# Designing a Binder for the Bacterial Sliding Clamp

The target is the beta subunit of bacterial DNA polymerase III, the sliding clamp that holds the polymerase on DNA.

Target sequence: MGLIIESTENKKILITGTDIELQTLYGRVEFAARANGKTLEIALSTFASLEAFEAKASVITTSVPMGNLNVELEAGQAQDLDNSLMYMKAALEQEGYSVIIEE

The binder is a small helical protein.

Starting sequence: SKKEKFLKEARAFISFMRQVIEQAKEKGSSNLDALKQIFEQNILPFYNQDLDPEEKEEILEELEEIKKELEELIKEAQ

Structure prediction before any mutation:
Amino acid sequence: MGLIIESTENKKILITGTDIELQTLYGRVEFAARANGKTLEIALSTFASLEAFEAKASVITTSVPMGNLNVELEAGQAQDLDNSLMYMKAALEQEGYSVIIEE
Amino acid sequence: SKKEKFLKEARAFISFMRQVIEQAKEKGSSNLDALKQIFEQNILPFYNQDLDPEEKEEILEELEEIKKELEELIKEAQ
């Protein structure tokens, strides 16, 4: 499962170091539960497409940040892939991108 | 099938690169070396695919065309 990340009127996806705009990227997340039991660490990797990811192509470096997102969870919230995707989607939407969770 | 997967993946990458190249031409973009780097970092899996040469021929020819086009754009920008 991954993220379809789309540019919007308010937030463009730019290839780093260029003025080249992309309409979409495909995102994959990895997550780790921190030892404190409360923090979910989520890392985003972005690819040109689902097909690029499946072909084992390299990540594409763009204005979409490929960094760790740290989320402090409320008691009872699961530290799993589904929540990791939802938190990353929300964070990217806060930045102004349009994001859909897809396979 | 392994061939169908290869064609789908390769054509998606080719389409992506051609879209990026067209935009670079329209904008007269600088730093075209970044685009060549993206191309070169992503093509190795397609060349190394375990398929008969005939099954890969069309795709590898298209990748070579993209490579030449990028090299010419970079030369023209110098």
């Amino acid at each position: 499962m991954g993220l379809i990340i789309e540019s919007t009127e308010n937030k463009k996806i730019l290839i780093t170091g260029t003025d080249i705009e992309l309409q979409t990227l495909y995102g994959r997340v990895e997550f780790a539960a921190r030892a404190n039991g409360k923090t979910l660490e989520i890392a985003l990797s972005t690819f040109a497409s689902l097909e690029a990811f499946e072909a084992k192509a390299s990540v594409i470096t763009t204005s979409v940040p490929m960094g760790n997102l740290n989320v402090e969870l409320e008691a009872g919230q699961a530290q799993d892939l589904d929540n990791s995707l939802m938190y990353m989607k929300a964070a990217l939407e806060q930045e102004g991108y349009s994001v859909i969770i897809e396979e | 099938s392994k061939k169908e997967k290869f064609l789908k993946e390769a054509r998606a990458f080719i389409s992506f690169m051609r879209q990026v190249i067209e935009q670079a031409k329209e904008k007269g973009s600088s730093n075209l070396d970044a685009l060549k780097q993206i191309f070169e970092q992503n093509i190795l899996p397609f060349y190394n695919q375990d398929l008969d040469p005939e099954e890969k021929e069309e795709i590898l020819e298209e990748l070579e065309e993209i490579k030449k086009e990028l090299e010419e754009l970079i030369k023209e920008a110098q």

The site poses a mixed chemical problem. Ile15, Ile20, Leu22 and Ile60 of the target offer greasy surface, which rewards nonpolar side chains. Close by, the target's Glu51 and Glu54 carry negative charge, as do Asp19 and Glu21. Its loops also expose backbone around Gly17, Asp19, Glu21 and Ser58 that can hydrogen-bond. A binder has to satisfy all three features at once.

The starting design met them with two helices and the loop between them. Helix 1 placed Phe16 on the target's Leu22 and Ala48, while helix 2 placed Ile38 on its Ile15 and Ile60. Everything below, structures and outcomes alike, was computed by models; no effect has been tested at the bench.

## Glu9 to Tyr, Gln19 to Asn, Ala34 to Ile

The first two substitutions were in helix 1 and the third near the start of helix 2. Next to the parent sequence, this candidate was predicted to bind the target better, and it became the new parent. Glu9 had sat on the target's Glu51, Glu54 and Ala55, with its charge close to that of Glu54. Tyr9 instead covered the target's Glu51, Ala52, Ala55 and Ala57. Ile34 gained packing on the target's Gly17 and Thr18, while Asn19 only grazed its Glu21. Losing a like-charge clash may have helped, but the three changes were not separated.

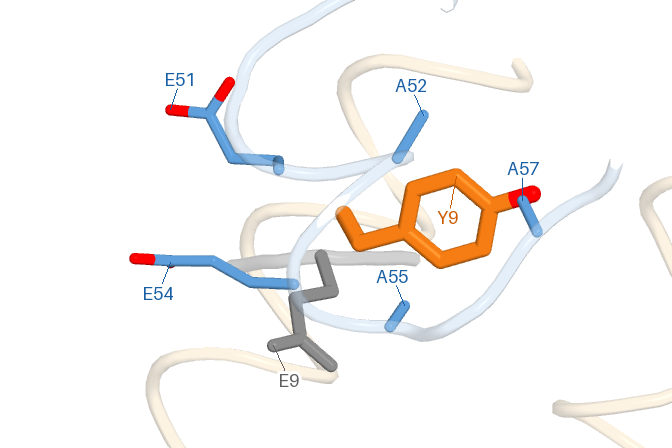
Glu9 to Tyr, with the old side chain in gray, the new one in orange and target residues Glu51, Ala52, Glu54, Ala55 and Ala57 in blue. Throughout, dashed lines are the polar contacts of just the one model drawn; only those that persist from model to model count as bonds in the text.

## Lys8 to Gly, Tyr9 to Asp, Gln23 to Asn, Lys27 to Asn

All four substitutions fell along helix 1. Carrying them, the binder was predicted to be a far weaker one than the parent sequence, which stayed in place. In the parent, Lys8 paired with the target's Glu51, and Lys27 with its Glu21. Gln23 and Lys27 also hydrogen-bonded to the target's backbone at Glu21 and Asp19. The model could not place the variant reliably, so its new contacts are unknown. Removing two positive charges and adding a negative one beside an acidic surface probably hurt, though the blame cannot be divided.

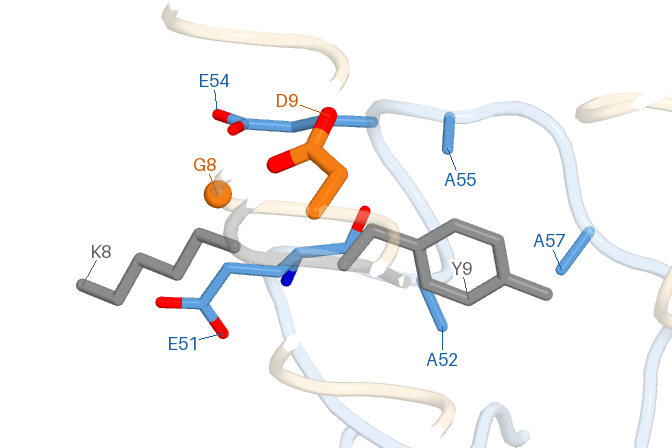
Lys8 to Gly and Tyr9 to Asp, with target residues Glu51, Ala52, Glu54, Ala55 and Ala57.

## Lys5 to Val, Phe16 to Tyr, Val20 to Glu

These were again helix 1 substitutions. Swapping them in left a binder predicted to be much weaker, and the parent sequence was kept. Phe16 had packed on the target's Leu22 and Ala48, Val20 on its Ile20, and Lys5 had made only light contact with its Glu54. No trustworthy pose emerged for the variant. A plausible reason is that Glu20 set a charge against the target's nonpolar Ile20, but the other two changes may have contributed.

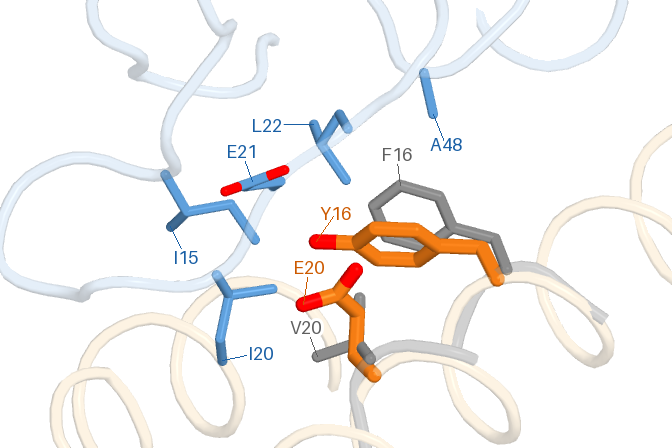
Phe16 to Tyr and Val20 to Glu, laid onto the earlier design's pose, with target residues Ile15, Ile20, Glu21, Leu22 and Ala48.

## Asn42 to Gln

This single substitution sat in the middle of helix 2. With it, interaction with the target was predicted to be favoured, and Gln42 was carried forward. In the parent, Asn42 touched the target's Ala57, Ser58 and Ile60 only lightly. The Gln42 side chain hydrogen-bonded to the backbone of the target's Ser58. Both residues are uncharged amides, but Gln is longer, which may make that contact easier to hold. Because nothing else changed, the predicted gain belongs to this position.

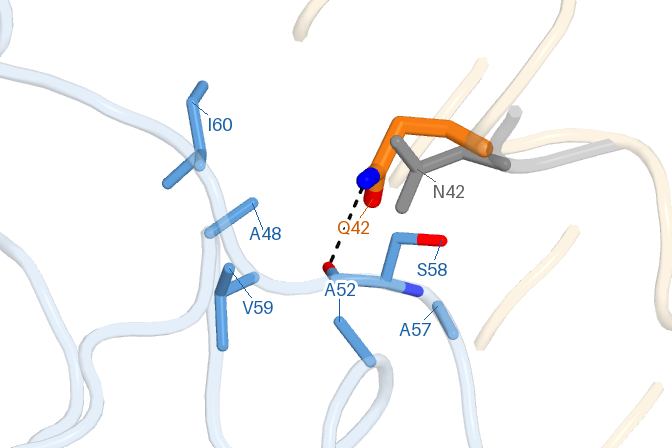
Asn42 to Gln, with target residues Ala48, Ala52, Ala57, Ser58, Val59 and Ile60.

## Ala10 to Ser

Position 10 lies in helix 1. The verdict on this candidate was a binder predicted to be about equivalent, so the parent sequence stayed. Neither Ala10 nor Ser10 made steady contact with the target. A small polar group away from the interface had little to alter there.

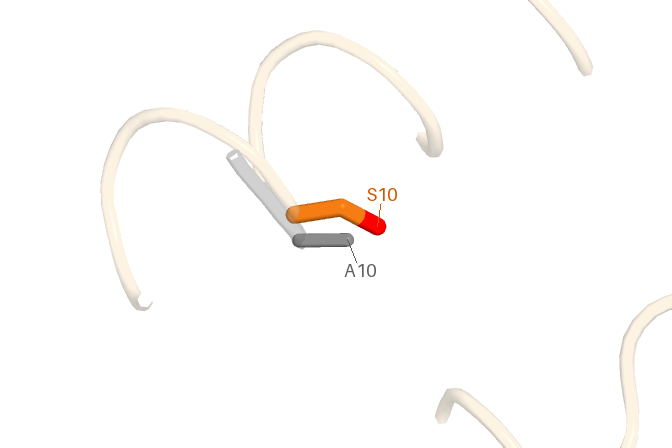
Ala10 to Ser, with no target residue close enough to be drawn.

## Phe6 to Tyr, Val20 to Ala, Ile38 to Ala

Two of these substitutions were in helix 1 and one in helix 2. Next to the parent sequence, the variant was predicted to bind the target worse, and it was dropped. Tyr6 still packed on the target's Ala55, as Phe6 had. Ala20, however, only brushed the target's Ile20, and Ala38 lost the packing that Ile38 had made on its Ile15 and Ile60. A new salt bridge from the binder's Lys5 to the target's Glu54 did not make up the difference. The smaller side chains probably covered too little nonpolar surface, though the two alanine changes were not separated.

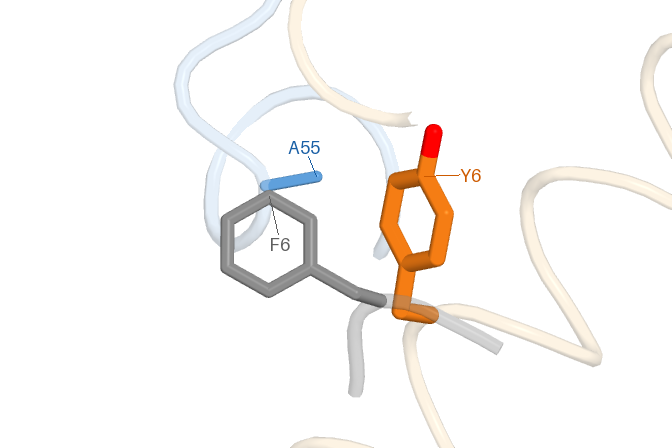
Phe6 to Tyr, with target residue Ala55.

## Gln23 to Lys, Ser29 to Tyr, Pro45 to Lys

These substitutions touched helix 1, the connecting loop and helix 2. Carrying them, the binder was expected to be far weaker than the parent sequence, which remained the reference. Gln23 had packed on the target's Ile20 and Glu21 and hydrogen-bonded to the backbone of Glu21. Ser29 had hydrogen-bonded to the target's Asp19, and Pro45 had packed on its Ala57. The variant's placement was too uncertain to read. Tyr is much larger than Ser and may not have fitted, but any of the three changes could be responsible.

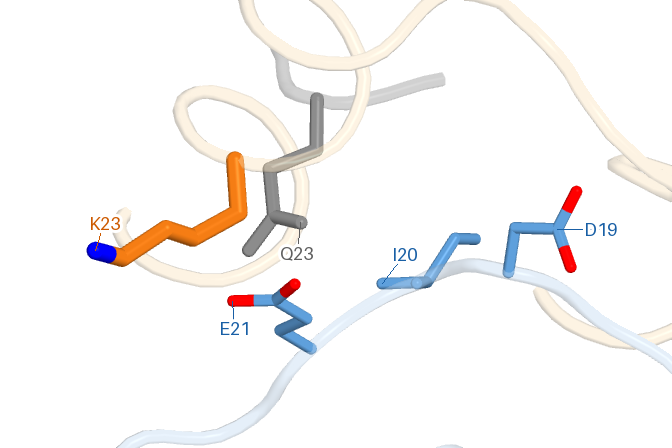
Gln23 to Lys, with target residues Asp19, Ile20 and Glu21.

## Tyr9 to Gln, Val20 to Leu, Ile34 to Ala

Here two helix 1 positions and one in helix 2 changed. With all three swapped in, the binder was predicted to bind about as well as the parent sequence, which was retained. Gln9 kept the contacts with the target's Glu51 and Ala55 but gave up those with Ala52 and Ala57. Leu20 packed on the target's Ile15 as well as Ile20, while Ala34 barely reached its Thr16 and Thr18. The extra reach of Leu20 may have offset the smaller residue at 34, so the set suggests tolerance rather than proving each change neutral.

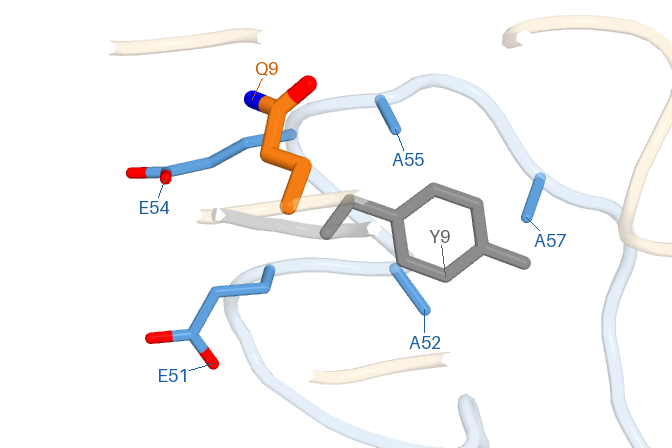
Tyr9 to Gln, with target residues Glu51, Ala52, Glu54, Ala55 and Ala57.

## Phe6 to Arg, Phe16 to Tyr, Leu35 to Pro, Gln42 to Met

This candidate changed two residues in each helix. Its interaction with the target was predicted to be strongly disfavoured, and none of the four was kept. The parent's Phe16 had packed on the target's Leu22, Ala48 and Ile60, and Leu35 on its Ile20. Gln42 had hydrogen-bonded to the backbone of the target's Ser58. The variant had no dependable pose. Met cannot form that side-chain hydrogen bond as an amide does, which may be part of the loss, but four simultaneous changes hide the main cause.

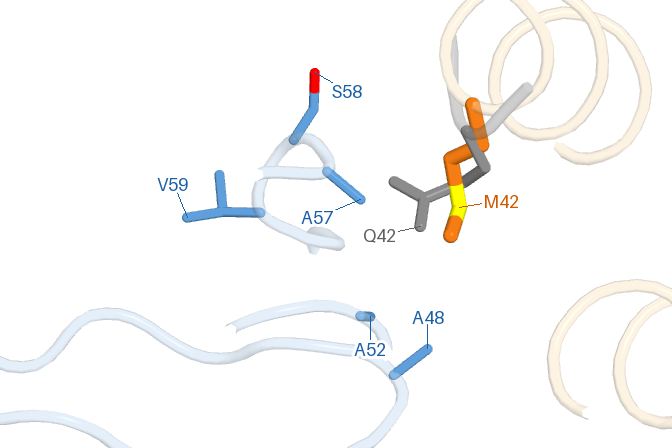
Gln42 to Met, laid onto the earlier design's pose, with target residues Ala48, Ala52, Ala57, Ser58 and Val59.

## Tyr9 to Leu, Val20 to Leu, Gln42 to Asn

Two helix 1 substitutions were joined by a return to Asn at position 42. The verdict was an impaired binder, by prediction, and the parent sequence stood. Leu9 packed on the target's Glu51, Glu54 and Ala55, and Leu20 on its Ile15. Asn42 still hydrogen-bonded to the backbone of the target's Ser58 and packed on its Ala57. The contacts therefore do not explain the loss well. Purely nonpolar Leu9 beside two glutamates is one possible cause, and the return to Asn42 is another.

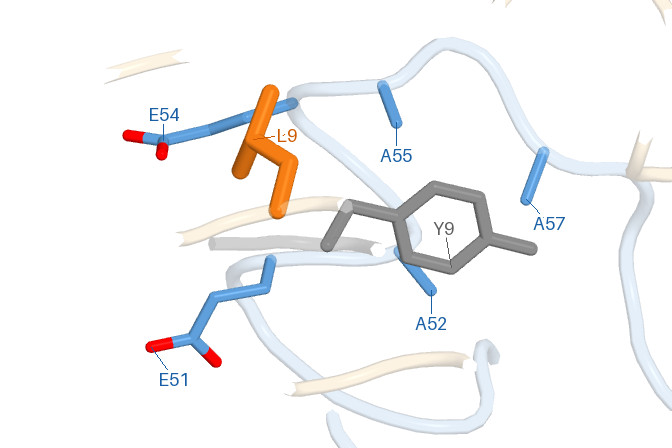
Tyr9 to Leu, with target residues Glu51, Ala52, Glu54, Ala55 and Ala57.

## Gln49 to Phe

Position 49 lies in the loop after helix 2. Next to the parent sequence, this variant was predicted to bind the target about equally well, and it was not adopted. Neither Gln49 nor Phe49 held a steady contact with the target. The binder's Phe6 lost its packing on the target's Ala55, apparently at little cost. A bulky aromatic seems to be tolerated here because it sits clear of the interface.

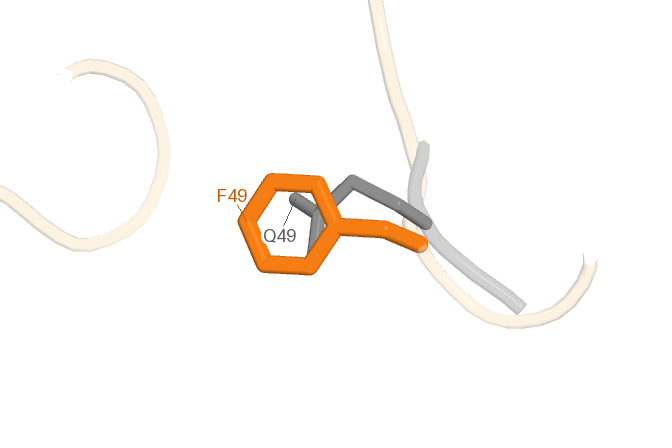
Gln49 to Phe, with no target residue close enough to be drawn.

## Leu32 to Pro

Leu32 opens helix 2. Carrying Pro there, the binder was probably little different from the parent sequence, which was kept. Neither residue made steady contact with the target. Nearby, the binder's Ser30 gained packing on the target's Ile20, while Gln23 lost its packing on Glu21. With no direct role at the interface, position 32 offered little to gain or lose.

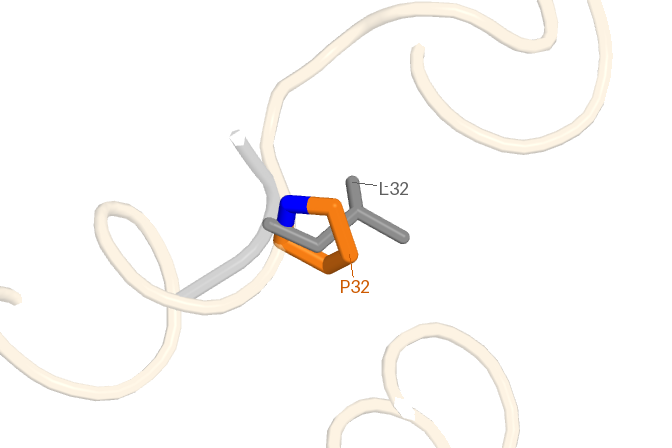
Leu32 to Pro, with no target residue close enough to be drawn.

## Phe16 to Met, Asn19 to Tyr, Gln23 to Arg

All three substitutions lay in helix 1. Swapping them in gave a binder predicted to be far weaker, so the parent sequence held. Met16 kept packing on the target's Leu22 but lost its Ala48 and Ile60. Tyr19 only grazed the target's Gln23. Arg23 made slight contact with the target's Glu21, losing both the packing on Ile20 and the hydrogen bond to the Glu21 backbone. Arg's opposite charge evidently did not compensate, although the share owed to each change is unclear.

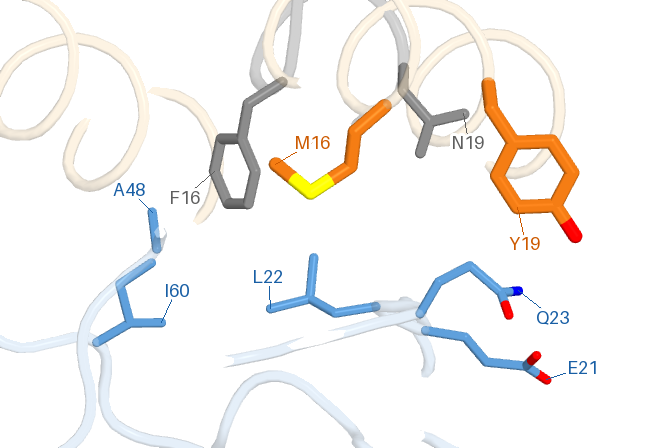
Phe16 to Met and Asn19 to Tyr, with target residues Glu21, Leu22, Gln23, Ala48 and Ile60.

## Phe6 to Leu, Gln23 to Asp, Leu35 to Gly

Two helix 1 residues and one in helix 2 changed. For this variant, interaction with the target was predicted to be heavily disfavoured, and it was set aside. Gln23 had bonded to the backbone of the target's Glu21, and Leu35 had packed on its Ile20. No reliable pose showed what replaced them. Asp23 would bring negative charge towards the target's Glu21, a likely handicap, but Gly35 also removed a nonpolar side chain.

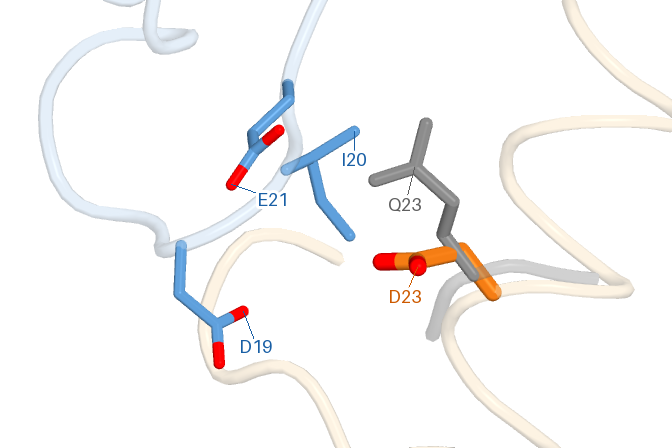
Gln23 to Asp, laid onto the earlier design's pose, with target residues Asp19, Ile20 and Glu21.

## Tyr9 to Gln, Ile34 to Pro, Ile43 to Thr

One helix 1 substitution was combined with two in helix 2. The verdict was a binder predicted to be improved, and all three changes were carried forward. Gln9 packed on the target's Glu51, Glu54 and Ala55. Pro34 kept packing on the target's Thr18 but lost its Gly17, and residue 43 made no steady contact before or after. Elsewhere, Gln42 gained a hydrogen bond to the target's Ser58. Uncharged, polar Gln9 suits an acidic neighbourhood, but the contacts do not show which change mattered most.

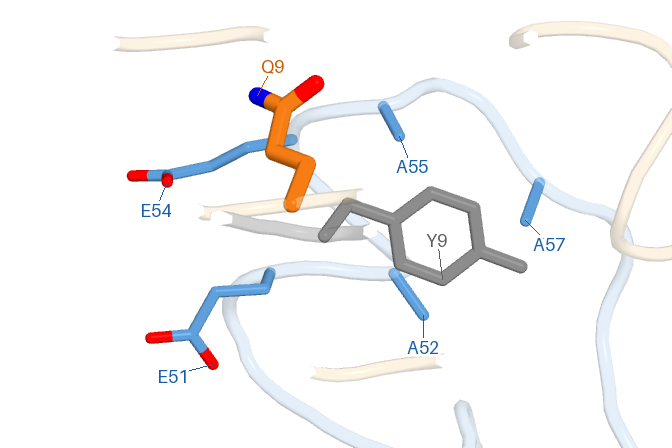
Tyr9 to Gln, with target residues Glu51, Ala52, Glu54, Ala55 and Ala57.

## Lys8 to Arg, Pro34 to Ile, Phe46 to Leu, Gln49 to Phe

These substitutions spanned helix 1, helix 2 and the loop after it. Next to the parent sequence, the candidate was predicted to bind the target better, and it became the new parent. Ile34 restored packing on the target's Gly17 as well as Thr18. Arg8 touched the target's Glu51 more lightly than Lys8 had, and neither Leu46 nor Phe49 made steady contact. Lys27 regained packing on the target's Asp19. The larger nonpolar contact at 34 may have helped, but the gain belongs to the set.

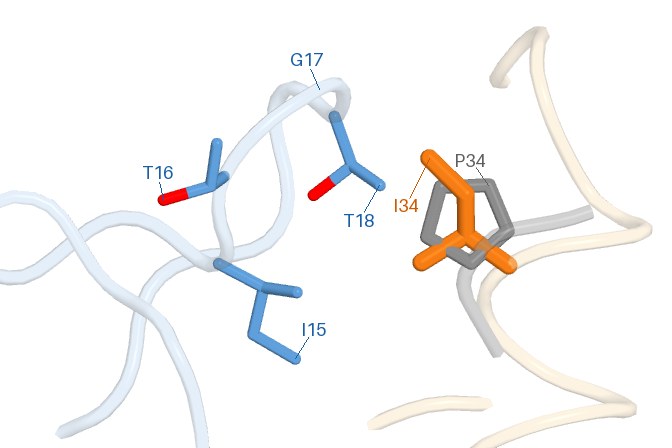
Pro34 to Ile, with target residues Ile15, Thr16, Gly17 and Thr18.

## Glu61 to Lys

Position 61 is in helix 3. Carrying Lys there, the binder was probably about the same as the parent sequence, which was retained. Neither side chain made steady contact with the target. Even a full reversal of charge appeared to matter little this far from the interface.

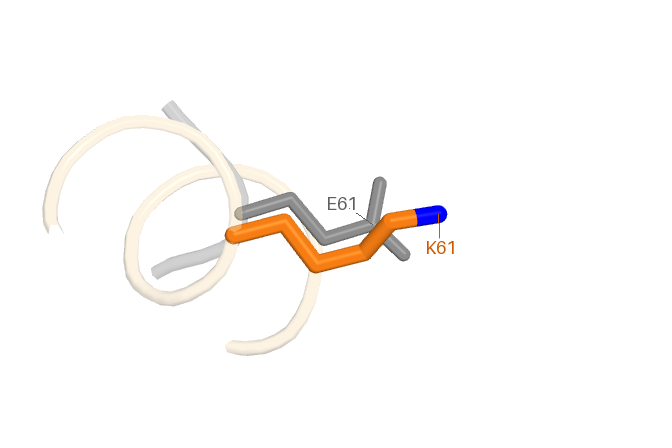
Glu61 to Lys, with no target residue close enough to be drawn.

## The best design

The best design was the candidate carrying Arg8, Ile34, Leu46 and Phe49 on top of the earlier gains. It was predicted to bind far better than the starting sequence.

Final sequence: SKKEKFLRQARAFISFMRNVIEQAKEKGSSNLDILKQIFEQQTLPLYNFDLDPEEKEEILEELEEIKKELEELIKEAQ

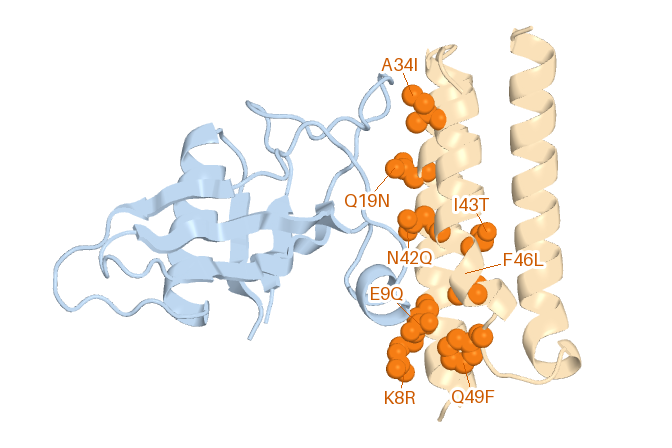
The whole final complex, with the target in pale blue, the binder in pale orange and the side chains that differ from the start as orange spheres.

## What this target wants from a binder

The predictions favor a nonpolar core facing the target's isoleucines and Leu22. Phe16, Val20, Leu35 and Ile38 of the binder supply it. Leu was tolerated at 20 in one combination, whereas sets containing Ala or Glu there did worse. Tyr or Met at 16 appeared only in much weaker candidates, always with other changes.

Around that core, polar side chains should meet the target's exposed backbone. Gln42 has the clearest support, since changing Asn to Gln there was tested alone. Gln23 looks equally demanding: Asn, Lys, Arg and Asp each appeared in far weaker candidates, though never alone. Ser29 and Lys27 also make polar contacts worth keeping, and Lys27 adds a charge match to the target's Glu21.

Near the target's Glu51 and Glu54, the predictions favor an uncharged residue at position 9, with Gln in the best design, and a positive one at 8. Added negative charge at the interface is best avoided. Position 34 accepted Ala, Pro and Ile in different settings, and Ile made the broader contact. Positions 10, 32 and 61 lie off the interface and, tested singly, changed little, so they are better places to adjust other properties than to seek affinity.